Student: What surface does the binder cover on this target, a DUF2284 domain-containing protein from Phascolarctobacterium?

The target: MRNDECVSGLENIISKNSFMSLIFIRNEDFVYEERVQLNCFYCSRYNTKWTCPPKIPPINYKKIISEYNNLYILKYERNFQKEDFDVVRNESTNAIHRTLLQMEKFLYINNNSLAISFIGGSCKLCKNGCGKERCNNPGMARIPLEATGVNVIKTLENIGIKVQFPIKDRFYRYGLIAW

The starting minibinder: MTFEEFRNSPEYEENKYQFAYFLDLMGLSAYGEDDDDDDDDYEFDRFPPEYLEQEFQEFLQYWN

Tutor: It spans a hydrophobic patch around target Phe85, Ile153, Phe165 and Ile167, a stretch from Asn39 to Ser44, and basic residues including Arg35, Arg89 and Arg173. All structures and binding effects here are computed, not measured.

Student: What happens in the first trial, changing binder Tyr21 to Leu, Leu28 to Ile and Glu55 to Gln?

Tutor: It scores level with the start, which remains the incumbent. Leu21 keeps the hydrophobic contacts but cannot hydrogen-bond to target Tyr172's backbone. Ile28 loses target Tyr42, and neutral Gln55 gives up the salt bridge to target Arg35.

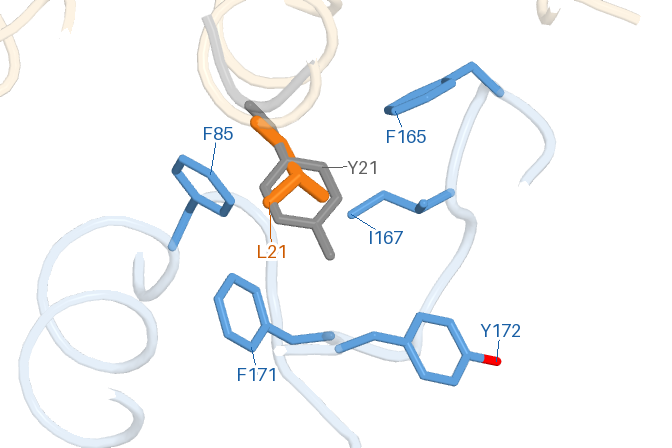
Tyr21 to Leu near target Phe85, Phe165 and Tyr172, with the old side chain gray, the new orange and the target blue. Each close-up shows one of several predicted models, with close polar atoms joined by dashes; the text follows the consensus of the predictions, so the two can differ.

Student: And Asp36 to Gln?

Tutor: The prediction hardly moves. This loop residue only grazed target Asn90, and glutamine finds no lasting partner.

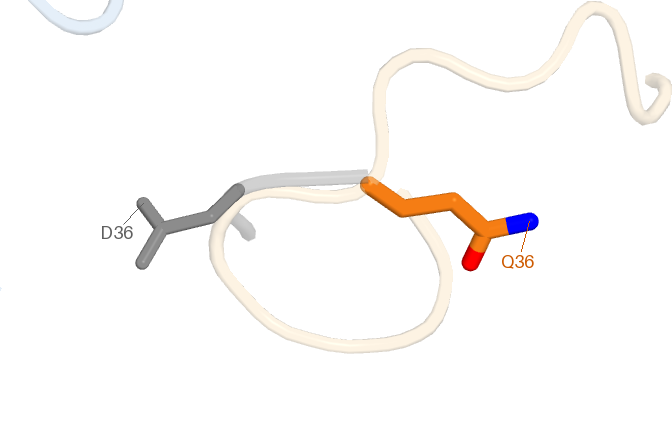
Asp36 to Gln, with the old binder overlaid on the new pose and no target residue near enough to draw.

Student: What about Leu28 to Ala?

Tutor: That comes out ahead in the prediction and becomes the incumbent. Alanine keeps target Asn39 and trades Tyr42 for Cys43, while binder Ser29 gains hydrogen bonds to target Ser44 and Arg89. The smaller side chain may let the loop settle closer.

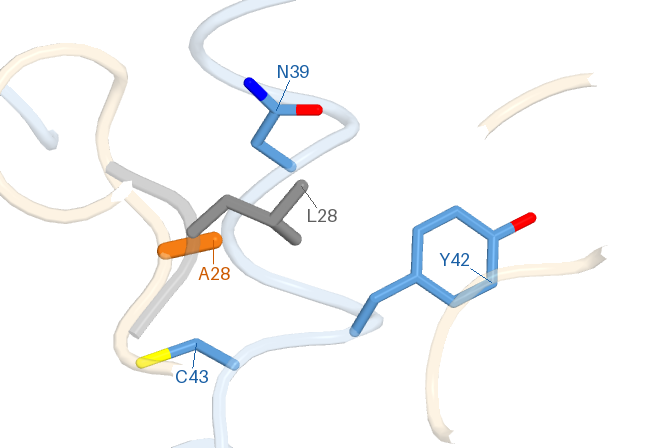
Leu28 to Ala beside target Asn39, Tyr42 and Cys43.

Student: Gln18 to Asp, Tyr51 to Glu and Trp63 to Tyr?

Tutor: They tie with the incumbent and are dropped. Asp18 still hydrogen-bonds to target Ile167's backbone, and Tyr63 covers target Phe165 and Pro166 as tryptophan did. Glu51 loses nearly all of tyrosine's contacts, with no evident net cost.

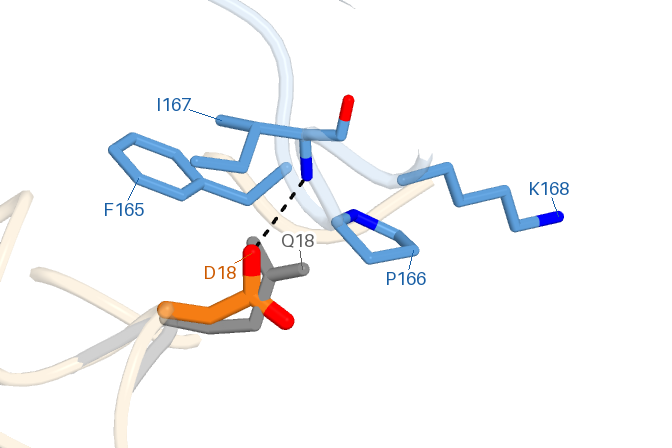
Gln18 to Asp near target Phe165, Pro166 and Ile167.

Student: How do Tyr17 to Arg, Tyr51 to Trp and Tyr62 to Phe fare?

Tutor: About evenly, so the incumbent stays. Arg17 retains only target Phe85 from tyrosine's broad footprint. Trp51 preserves the hydrogen bond to target Asn39, and Phe62 loses target Glu157 but keeps its backbone pairing with Phe165.

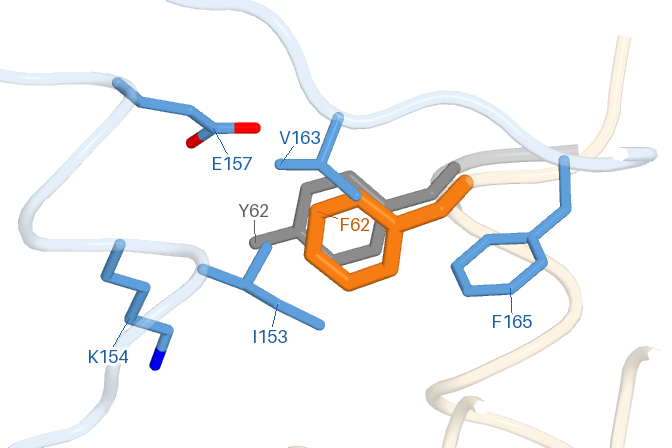
Tyr62 to Phe near target Ile153, Glu157 and Phe165.

Student: Asp24 to Glu with Tyr31 to Met?

Tutor: The pair scores above the incumbent and replaces it. Glu24 keeps the salt bridges to target Arg89 and Arg173, and its longer chain also rests against Arg89. Flexible Met31 trades target Asp86 for hydrophobic Phe85, and its backbone hydrogen bond moves from target Ser44 to Arg45. Either change could be responsible.

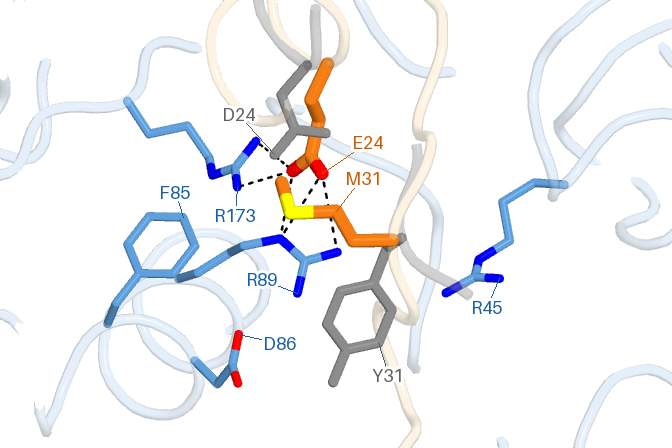
Asp24 to Glu and Tyr31 to Met near target Phe85, Arg89 and Arg173.

Student: What about Ser29 to Asn, Ala30 to Val and Tyr51 to Arg?

Tutor: This design comes out ahead in the prediction, and all three carry forward. Asn29 keeps the backbone bonds to target Ser44 and restores a hydrogen bond to Arg89 that serine had lost. Position 30 makes no stable contact either way. Arg51 holds target Leu38 and Asn39 but releases Arg35 and Tyr42. Asn29 is a plausible contributor, though nothing isolates it.

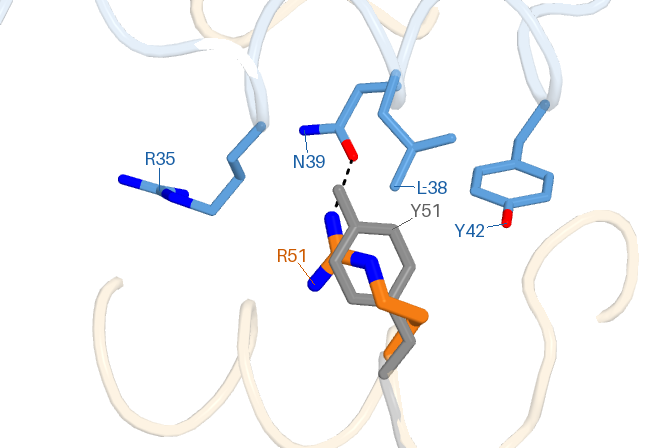
Tyr51 to Arg near target Arg35, Leu38, Asn39 and Tyr42.

Student: And Ala28 to Leu, Met31 to Phe and Arg46 to Asn?

Tutor: Together they score below the incumbent and are discarded. Leu28 swaps target Cys43 back for Tyr42, reversing an earlier favorable change. Phe31 keeps methionine's packing partners, but shorter Asn46 largely leaves target Tyr42, Cys43 and Ser44. Binder Asn29 also loses target Arg89. The loop may fit less snugly.

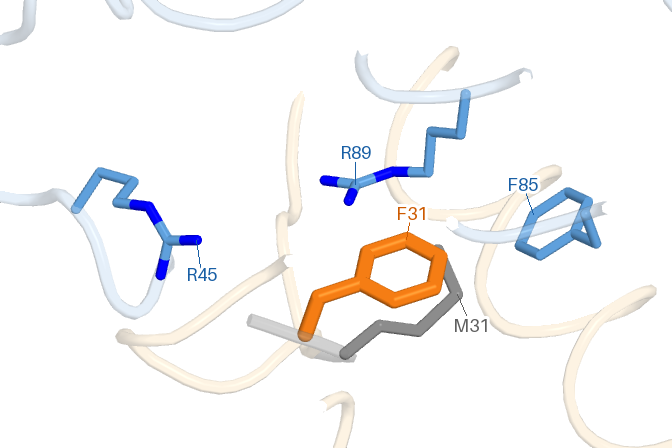
Met31 to Phe beside target Arg45, Phe85 and Arg89.

Student: Tyr17 to Trp, Gly32 to Pro and Phe47 to Ile?

Tutor: No real difference, and none is kept. Trp17 reaches target Phe80 but loses the hydrogen bond to Ile167's backbone. Pro32, like glycine, only skims the target, and Ile47 gives up most of the ring's contact with target Asn39 and Tyr42.

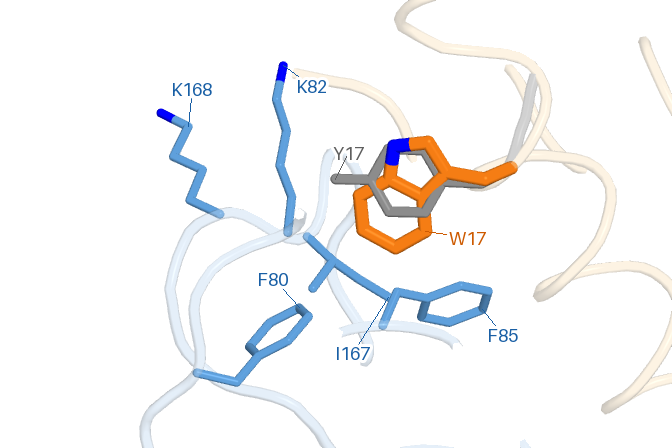
Tyr17 to Trp near target Phe80, Lys82, Phe85 and Ile167.

Student: What comes of Gly27 to Leu and Glu43 to Leu?

Tutor: The design scores far below the incumbent and is set aside. Gly27 lay close to target Val36, Asn39, Cys40, Cys43 and Glu146; leucine contacts just Asn39. Position 43 loses only a glancing touch on target Ser44, while binder Tyr17 lets go of target Ile167. Crowding at 27 may shift the binder, but the two changes aren't separated.

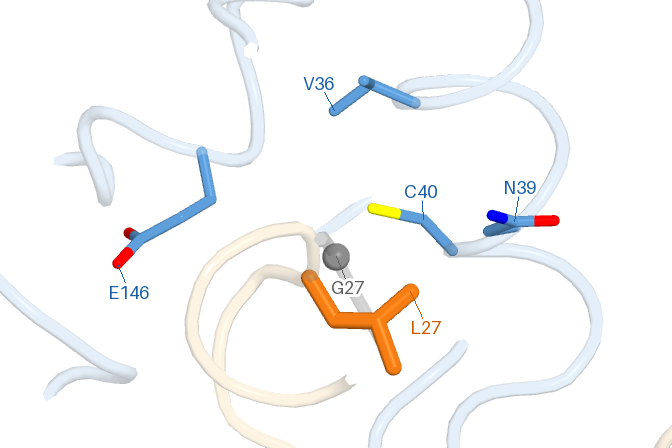
Gly27 to Leu near target Val36, Asn39, Cys40 and Glu146.

Student: Tyr17 to Trp again, with Glu24 to Trp and Tyr62 to His?

Tutor: A draw, leaving the incumbent in place. Trp17 repeats its earlier trade, and His62 hydrogen-bonds to target Glu157. Trp24 forfeits both salt bridges but lies against target Arg89, Phe171 and Arg173, so packing may substitute for charge.

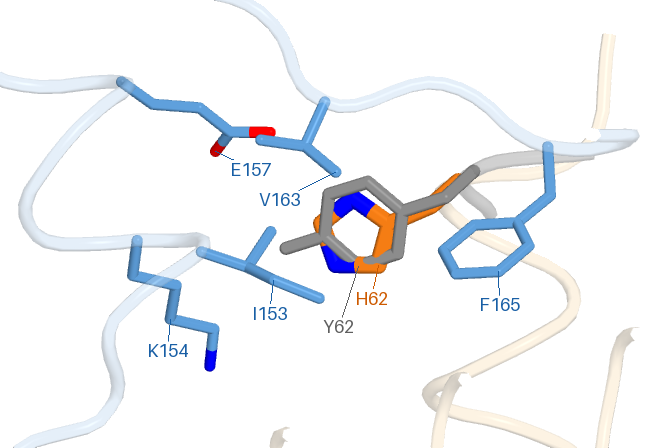
Tyr62 to His near target Ile153, Glu157 and Phe165.

Student: Gln18 to His and Asp34 to Arg?

Tutor: They score level and aren't adopted. His18 loses target Phe165 but preserves the hydrogen bond to Ile167's backbone. Arg34 moves from target Asn90 to Asp86.

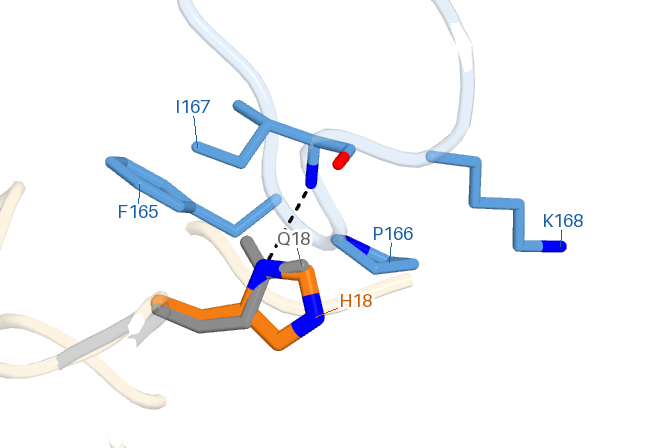
Gln18 to His beside target Pro166 and Ile167.

Student: How about Glu33 to Tyr, Pro48 to Ser and Glu55 to Tyr?

Tutor: Neither ahead nor behind, so the incumbent stands. The tyrosines exchange salt bridges with target Arg45 and Arg35 for packing on Thr48 and Arg35, respectively, which may compensate. Ser48 loses target Tyr42.

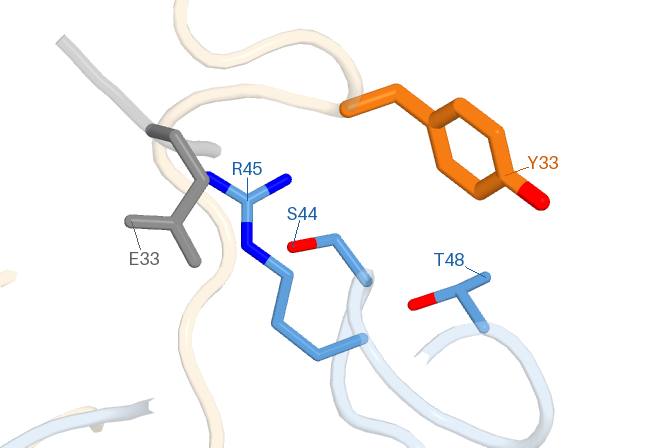
Glu33 to Tyr near target Ser44, Arg45 and Thr48, with the old binder overlaid on the new pose.

Student: Glu14 to Gly, Leu25 to Phe and Glu55 to Gln?

Tutor: The prediction is much the same, and they are dropped. Phe25 extends from target Ile153 to Val152, Phe165 and Tyr174. Gly14 and Gln55 lose salt bridges to target Lys82 and Arg35, perhaps offsetting that packing.

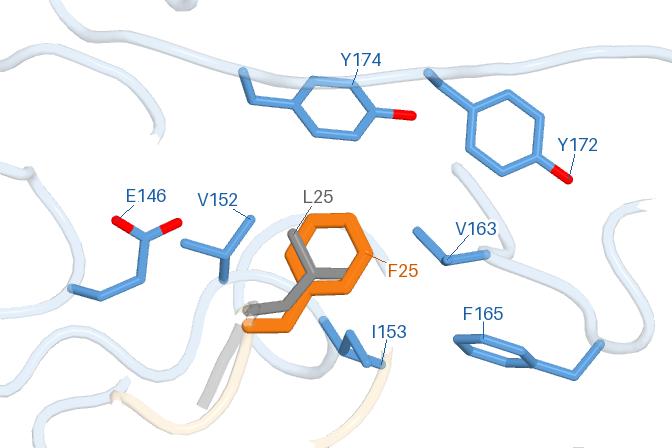
Leu25 to Phe among target Val152, Ile153, Phe165 and Tyr174.

Student: And Asp36 to Gly?

Tutor: It matches the incumbent without displacing it. Neither residue holds a steady contact with the target.

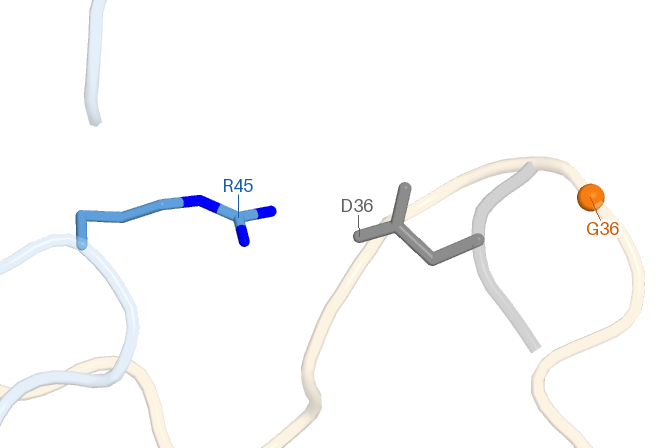
Asp36 to Gly, with target Arg45 drawn.

Student: Which design is best overall?

Tutor: The seventh trial's, carrying Glu24, Ala28, Asn29, Val30, Met31 and Arg51. It scores far above the start, with a confidently predicted interface.

Its sequence: MTFEEFRNSPEYEENKYQFAYFLELMGANVMGEDDDDDDDDYEFDRFPPERLEQEFQEFLQYWN

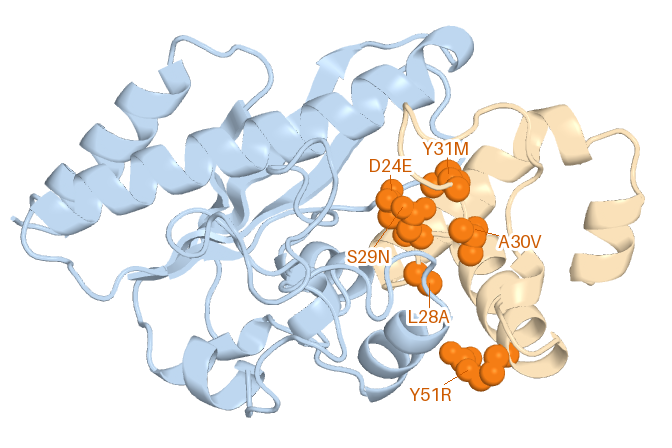
The whole final complex, with the target pale blue, the binder pale orange and side chains differing from the start as orange spheres.

Student: So what does this target want?

Tutor: The predictions favor designs with aromatic or hydrophobic binder residues at 17, 21, 22, 25, 59, 62 and 63, covering the target's hydrophobic patch, though several tolerate substitution. Binder 18 accepts various polar side chains facing target Ile167's backbone.

The improvements center on the binder's loop and its surroundings. Alanine at 28 has the clearest support. Glu24, Asn29 and Met31 around target Arg89 are favored as parts of combinations, while binder 36 and 51 seem permissive. Avoid bulk at 27 and 28, and be wary of replacing Glu43 or Arg46, although that evidence comes largely from grouped changes.